# Side-chain changes in a nanobody directed at a bacterial cupin protein

A protein surface that mixes acidic groups, histidines and nonpolar side chains poses a problem of balance. A binder must bury the nonpolar parts while giving new partners to any polar groups that it strips of water. The target here, a bacterial (S)-ureidoglycine aminohydrolase cupin domain-containing protein, presented such a surface across its strands and adjoining loops.

Target sequence: MANSQESKIIKPTKITKDDAAGMLFERDDVTETTHPDGHETAEVTSMSSSDGKFHSGMYRSTKTRFEISEPYGVDEFMYFLSGSVTLTSKDGSVMTVHAGEAITMPKEWTGTWETDGFEKIWVVHSSDD

Starting nanobody (VHH): QVQLVESGGALVQPGGSLRLSCAASGFTFLISITRWYRQAPGKEREWVAYITSRLNTKSYEDSVKGRFTISRDDARNTVYLQMNSLKPEDTAVYYCAKVSIHDPHPESISWGQGTQVTVSS

Structure prediction before any mutation:
Amino acid sequence: MANSQESKIIKPTKITKDDAAGMLFERDDVTETTHPDGHETAEVTSMSSSDGKFHSGMYRSTKTRFEISEPYGVDEFMYFLSGSVTLTSKDGSVMTVHAGEAITMPKEWTGTWETDGFEKIWVVHSSDD
Amino acid sequence: QVQLVESGGALVQPGGSLRLSCAASGFTFLISITRWYRQAPGKEREWVAYITSRLNTKSYEDSVKGRFTISRDDARNTVYLQMNSLKPEDTAVYYCAKVSIHDPHPESISWGQGTQVTVSS
């Protein structure tokens, strides 16, 4: 059975240079939140796969510090466009990630997240059914 | 503002089953984590299971693995916890909590009021 009658041509989705510089956050579907500690975030999805298991987009946050005491919950690739984040793992080891660098955050990770502000491109994927 | 309402807690005999529901309203996060926690008298609250919206990532604490199943119905904004083979040590108040995957700040977590599960003969 043909299920692409309403969709004619499959195309890749691009985060352009202007999008990465901040224009993606100007879309109508951006989610902006002011959190209880006063920090502000913006999140926008660039692409969701047809089966819903793969998503990419952009995210920004102002200054905040918090402890993640339960597993992070998803495996997430992050490429930092601006700012930095300092991560302290359970054993006290410290990693600071700067603009131009990337990490993959394991879903099992716990620790401290601290930033004076950042922007990232992110990708998440579900391996489960 | 996200509000969560748990339901389904009851008194049940050992070996019995219950299905808990966590209904959400006012949700604003695009991709979120919903976790079930439980707190037994005199003990600290502990996580039991979680599921992500849109991604179907699921995980379970070791003591409930194979007995509890987490699931979601996105159309109803509801997350379920199916609890089978219940034991007296599962007696607790069960809470659901919801948070964005990108900013799991403790103060940004939305909590329900809890539902009591009691397992005794």

All structures and outcomes were computed predictions, and none was checked by experiment. Residues were numbered sequentially along each chain, without an antibody numbering scheme. Each mutant was made from, and compared with, the best design at that point, termed the baseline.

## CDR2 and the middle of CDR3

L55N, in CDR2, was a predicted loss for binding. The binder's Leu55 had rested against target His55, Val74, Val124 and Ser126, with a backbone hydrogen bond to Ser126. The mutant could not be placed reliably on the target. Asparagine is similar in size to leucine but polar, so it probably suited the two valines poorly.

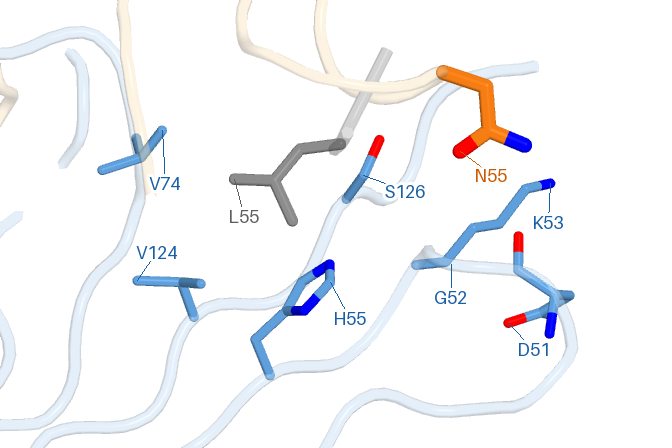
L55N laid onto the baseline pose, with the old side chain gray, the new one orange and target residues, including His55, Val74, Val124 and Ser126, blue. These views use one predicted model apiece and draw its polar contacts as dashes; the text goes by what most predictions agree on, which may be fewer bonds.

For Y50R, also in CDR2, modelled binding to the target was lower. The binder's Tyr50 had lain against target Gly73, and no dependable arrangement emerged with arginine. Glycine leaves the backbone accessible to a flat ring, which a flexible, charged side chain may have replaced badly.

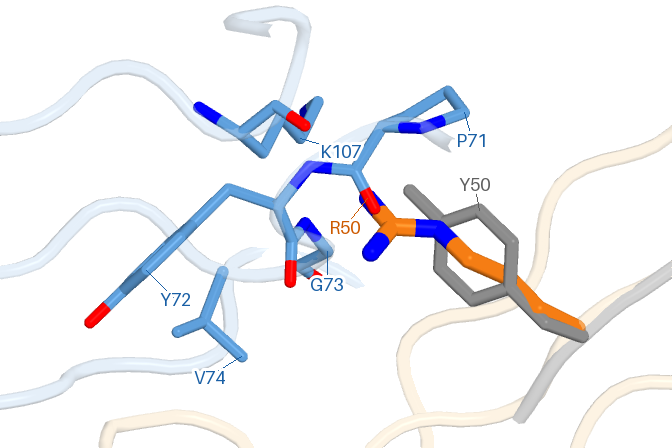
Y50R laid onto the baseline pose, near target Pro71, Gly73 and Lys107.

Following I33N in CDR1 and H102L in CDR3, the target was expected to be bound worse than by the baseline. The binder's Ile33 had only grazed target Tyr72 and Gly73, whereas its His102 had contacted target Glu43, Tyr59 and Trp122 and hydrogen-bonded to Glu76. The mutant's placement was uncertain. Leucine's side chain cannot form that bond, but the two changes were not separated.

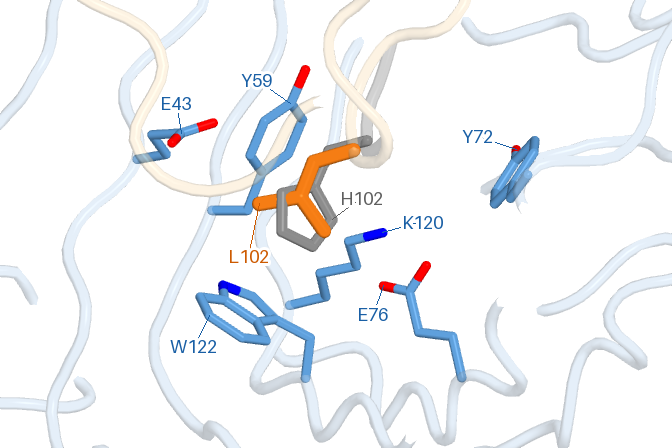
H102L among target Glu43, Tyr59, Glu76, Lys120 and Trp122.

The predicted outcome of P104F, in CDR3, was no real change in binding. Phenylalanine kept proline's contacts with target Phe66 and Ile68 and added Tyr72, while binder Leu55 reached target His125. However, packing was lost between binder Asp103 and target His39, and between binder Pro106 and target Phe66. These effects may have cancelled, and proline was retained.

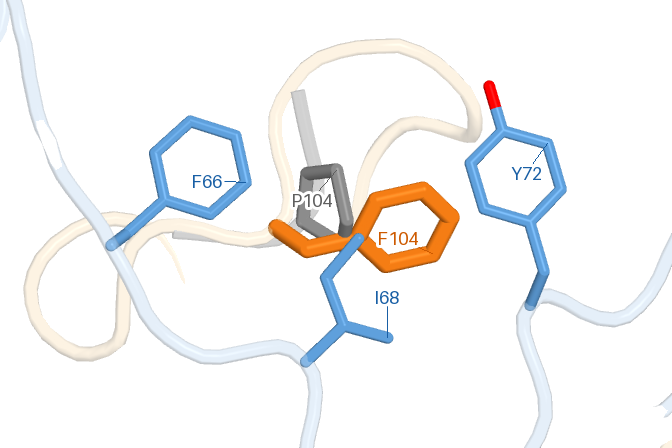
P104F beside target Phe66, Ile68 and Tyr72.

T52R, in CDR2, was a computed loss for binding. The binder's Thr52 had touched target Val74, and the mutant gave no trustworthy complex. A long, charged side chain was probably hard to accommodate against this nonpolar neighbor.

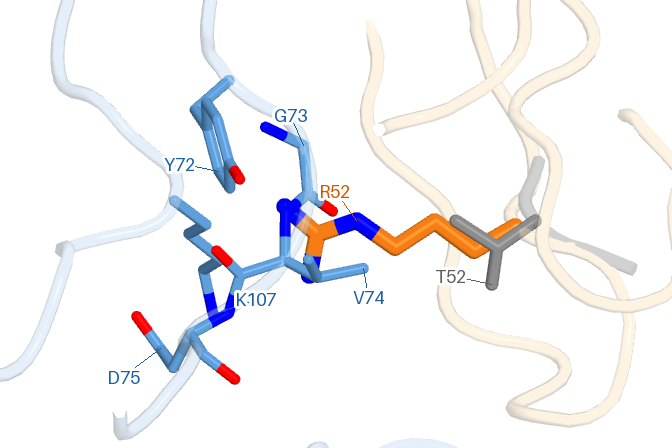
T52R laid onto the baseline pose, near target Gly73, Val74 and Asp75.

For T34M in CDR1 with P104I in CDR3, predicted binding was lower. The binder's Thr34 had made no consistent target contact, while its Pro104 had sat against target Phe66 and Ile68. The new contacts could not be established. Either a less constrained CDR3 or added bulk at position 34 could have been responsible.

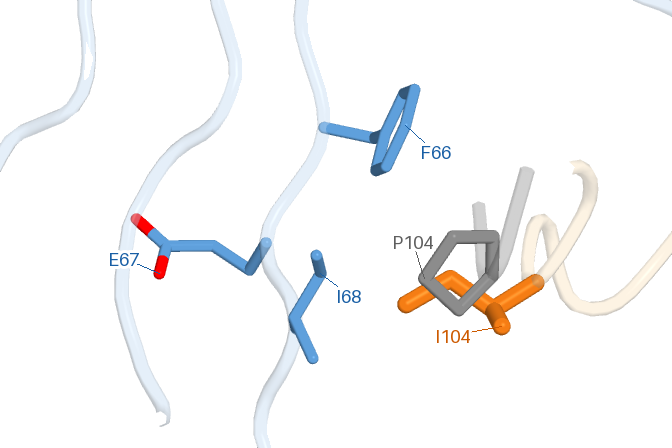
P104I beside target Phe66, Glu67 and Ile68.

Following I101Y, in CDR3, the target was predicted to be held less well than by the baseline. The binder's Ile101 had contacted target Val74 and made a backbone hydrogen bond to Tyr72. The larger, hydroxyl-bearing ring may have fitted poorly, although no reliable structure was available to show this.

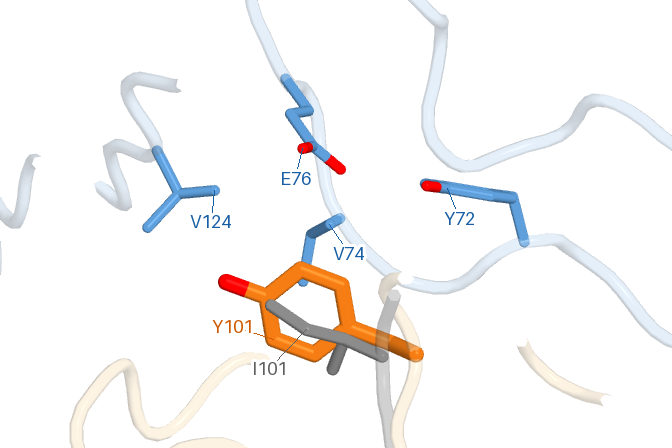
I101Y among target Tyr72, Val74, Glu76 and Val124.

The modelled outcome of T52Y was a loss of binding. As with arginine, replacing the threonine that touched target Val74 left the complex ill defined. The shared result from two chemically different large residues suggested limited room. The starting design remained the baseline.

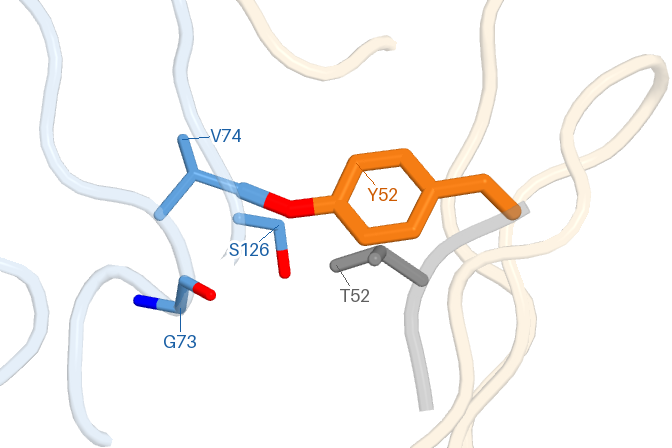
T52Y near target Gly73, Val74 and Ser126.

## CDR1, CDR2 and the base of CDR3

F29Y with I31L, both in CDR1, was a predicted gain for binding, and this mutant became the baseline. The binder's Phe29 had lacked a stable contact, whereas tyrosine lay against target Thr31 and hydrogen-bonded to Thr33, plausibly through its added hydroxyl. Leucine preserved isoleucine's contacts with target His55 and Trp122. Elsewhere, binder Asp103 gained a hydrogen bond to target Tyr59 but stopped packing against His39, and binder Ile101 lost its backbone bond to target Tyr72. Neither change could be credited alone.

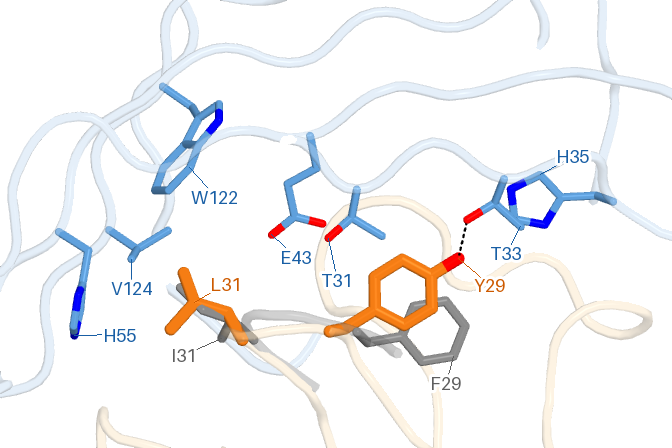
F29Y and I31L with target Thr31, Thr33, His55 and Trp122.

For T52V, computed binding was higher, and the change was kept. Both side chains touched target Val74. Valine has nearly the shape of threonine, with a methyl in place of the hydroxyl, so it probably matched this nonpolar partner better without the bulk of arginine or tyrosine.

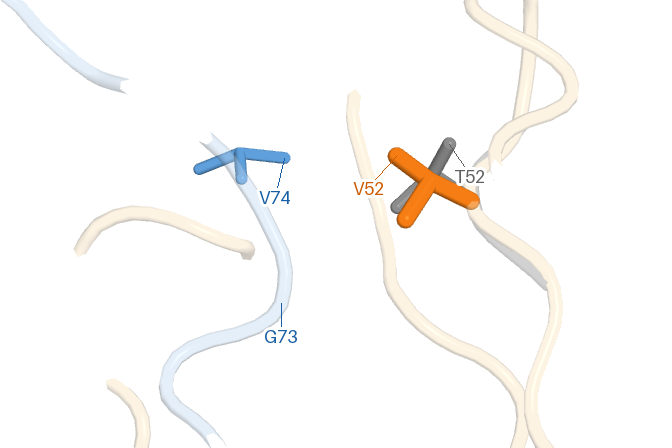
T52V beside target Gly73 and Val74.

Following V99H, at the base of CDR3, the target was expected to be bound better than by the baseline, and histidine was carried forward. Neither residue contacted the target consistently, so direct contacts did not explain the gain. The surrounding loops may have shifted: binder Ile33 and His102 gained packing against target Gly73 and Lys120, respectively, and binder Arg35 bonded to the backbone of target Tyr72. Hydrogen bonds to target Tyr59 were lost, as was packing between binder Asp103 and target His35.

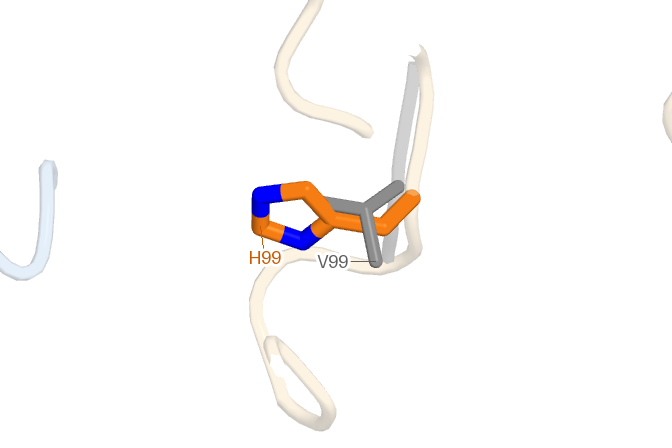
V99H, with no target residue close enough to be drawn.

The predicted outcome of N56G, in CDR2, was a gain in binding, and it joined the baseline. The binder's Asn56 had touched target Asp129 and bonded to its backbone, whereas glycine only brushed that region. However, hydrogen bonds involving backbone atoms appeared from binder Tyr50, Arg54 and Lys58 to target Gly73, His55 and Asp128, respectively, with the Arg54 bond replacing a packing contact. Glycine's small size and conformational freedom may have let the whole loop settle more favorably.

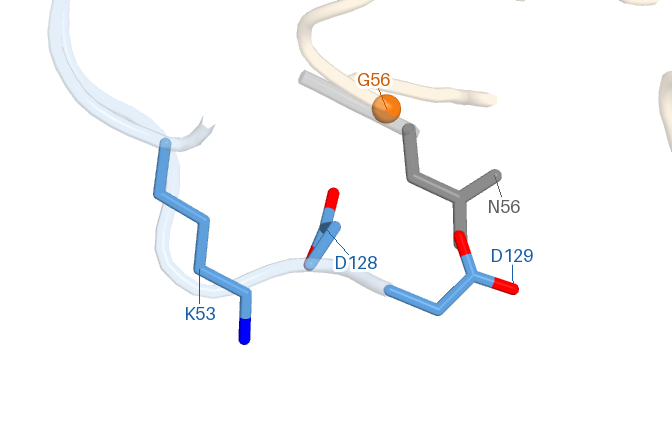
N56G near target Lys53, Asp128 and Asp129.

## The target's strand faces and the loop around Pro71

Y29N with L31Y, in CDR1, was a large predicted loss for binding. The binder's Asn29 bonded to target Glu43 but lacked tyrosine's packing against Thr31 and Glu43 and its bond to Thr33. Binder Tyr31 still touched target His55 and Trp122, added hydrogen bonds to Thr45, Ser48 and His55, and lay against Thr45, which binder Leu30 no longer did. The new bonds may not have repaid the cost of burying polar groups and losing packing, although each change's share was unknown.

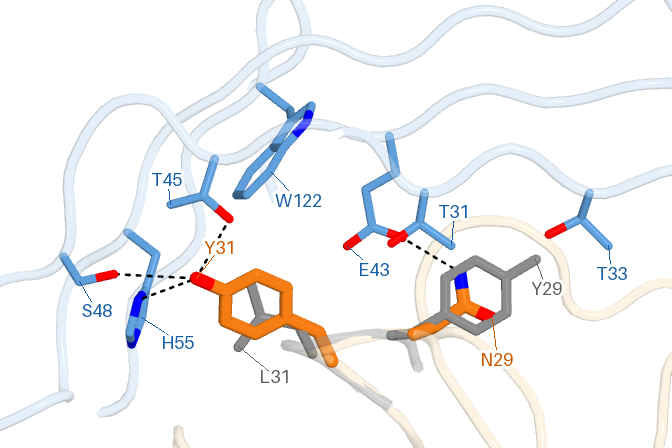
Y29N and L31Y with target Thr31, Thr33, Glu43, Thr45, Ser48, His55 and Trp122.

For S108D, in CDR3, modelled binding was lower. Aspartate, like serine, touched and hydrogen-bonded to target His35, so the local contacts offered no explanation. Some packing was gained elsewhere, but binder Arg35 lost its bond to target Tyr72 and binder Glu107 parted from target Asp37. Additional negative charge may have been unfavorable at a site already rich in acidic residues.

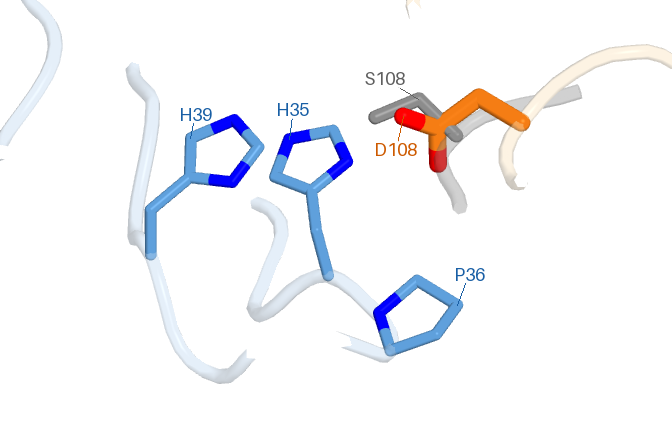
S108D beside target His35, Pro36 and His39.

Following R35L, at the end of CDR1, the target was predicted to be bound more weakly than by the baseline. The binder's Arg35 had hydrogen-bonded to the backbone of target Pro71 and Tyr72. Leucine, whose side chain donates no hydrogen bonds, leaned on target Glu70 instead. The CDR2 bonds that accompanied N56G also disappeared, suggesting that arginine helped to position the wider interface.

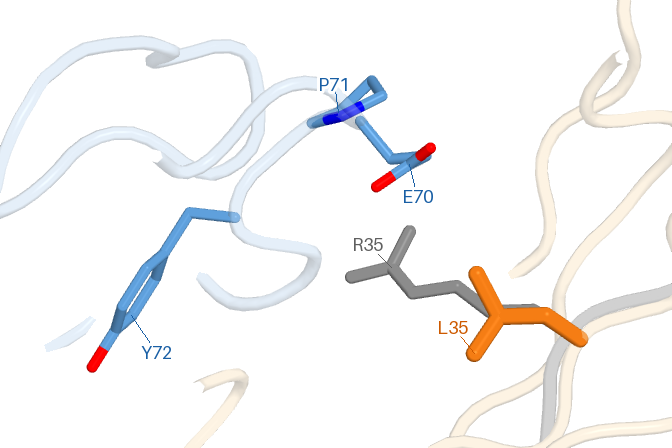
R35L beside target Glu70, Pro71 and Tyr72.

The computed outcome of R35H with L55I was a large loss of binding. Histidine, shorter than arginine, made no lasting target contact. In CDR2, isoleucine retained target His55, Val124 and Ser126 but lost leucine's contacts with Lys53 and His125. The binder's framework residue Trp47 also separated from target Pro71. Both reduced reach and altered branching could have contributed.

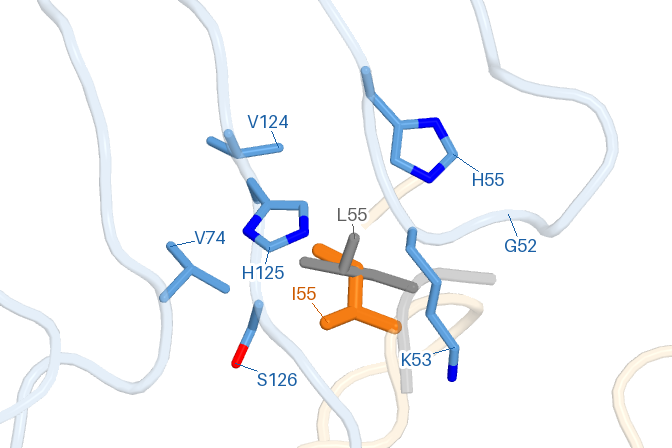
L55I among target Lys53, His55, Val124, His125 and Ser126.

R35N with I101F was a large loss for predicted binding. Asparagine replaced neither of arginine's bonds to the target backbone. In CDR3, phenylalanine kept isoleucine's contacts with target Val74 and Val124 and added Trp122. Binder Glu107 bonded to the backbone of target Asp37, but their negative charges also came close together. The extra aromatic contact did not rescue the pair, and its separate effect remained unknown.

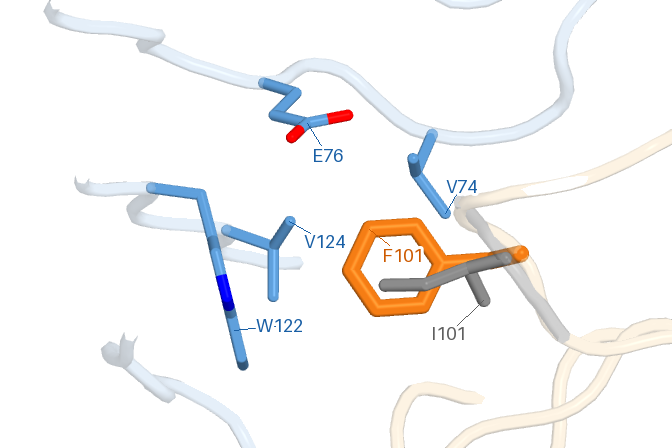
I101F among target Val74, Glu76, Trp122 and Val124.

For L31P, in CDR1, expected binding was far lower. Leucine's contacts with target His55 and Trp122 vanished, and proline merely skimmed target Glu43 and Thr45. Binder Leu30 also lost contact with target Thr45. Proline has little reach and restricts the backbone, so it probably disturbed the loop as well as removing nonpolar packing.

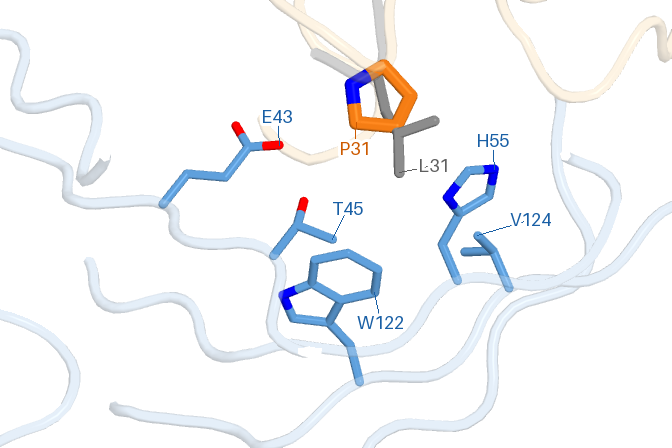
L31P near target Glu43, Thr45, His55 and Trp122.

## The complete interface

The best design overall carried F29Y, I31L, T52V, N56G and V99H, and was predicted to bind far better than the starting nanobody, through a confidently modelled interface.

Final sequence: QVQLVESGGALVQPGGSLRLSCAASGFTYLLSITRWYRQAPGKEREWVAYIVSRLGTKSYEDSVKGRFTISRDDARNTVYLQMNSLKPEDTAVYYCAKHSIHDPHPESISWGQGTQVTVSS

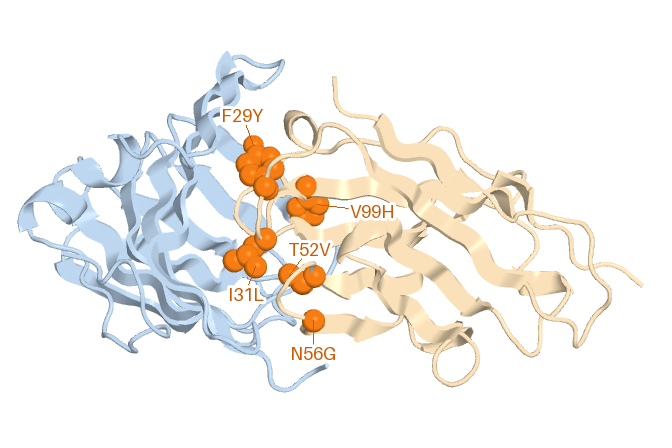
The final complex, with the target pale blue, the binder pale orange and side chains that differ from the start shown as orange spheres.

The predictions favored a binder with aliphatic side chains of moderate size against the target patch formed by His55, Val74, Trp122 and Val124. Binder Leu31, Val52, Leu55 and Ile101 supplied these. Beside them, binder Arg35 provided a long hydrogen-bond donor for the backbone of target Pro71 and Tyr72, while the rings of binder Tyr37, Trp47 and Tyr50 covered the same loop.

The remaining contacts were more mixed. Binder Tyr29, introduced together with Leu31, met target Thr31 and Thr33. Binder His102 lay among target Glu43, Tyr59, Lys120 and Trp122, binder Pro104 covered target Phe66 and Ile68, and binder Asp103 and Ser108 bonded to target His35. Glycine at binder position 56 and histidine at 99 were also preferred, apparently for their influence on other residues.

The predictions argued against bulky residues at binder position 52, asparagine at 55, arginine at 50, tyrosine at 101, proline at 31, aspartate at 108 and shorter replacements for Arg35. They favored close nonpolar fit supported by hydrogen bonds involving the backbone, and did not reliably reward a side chain simply for making more contacts.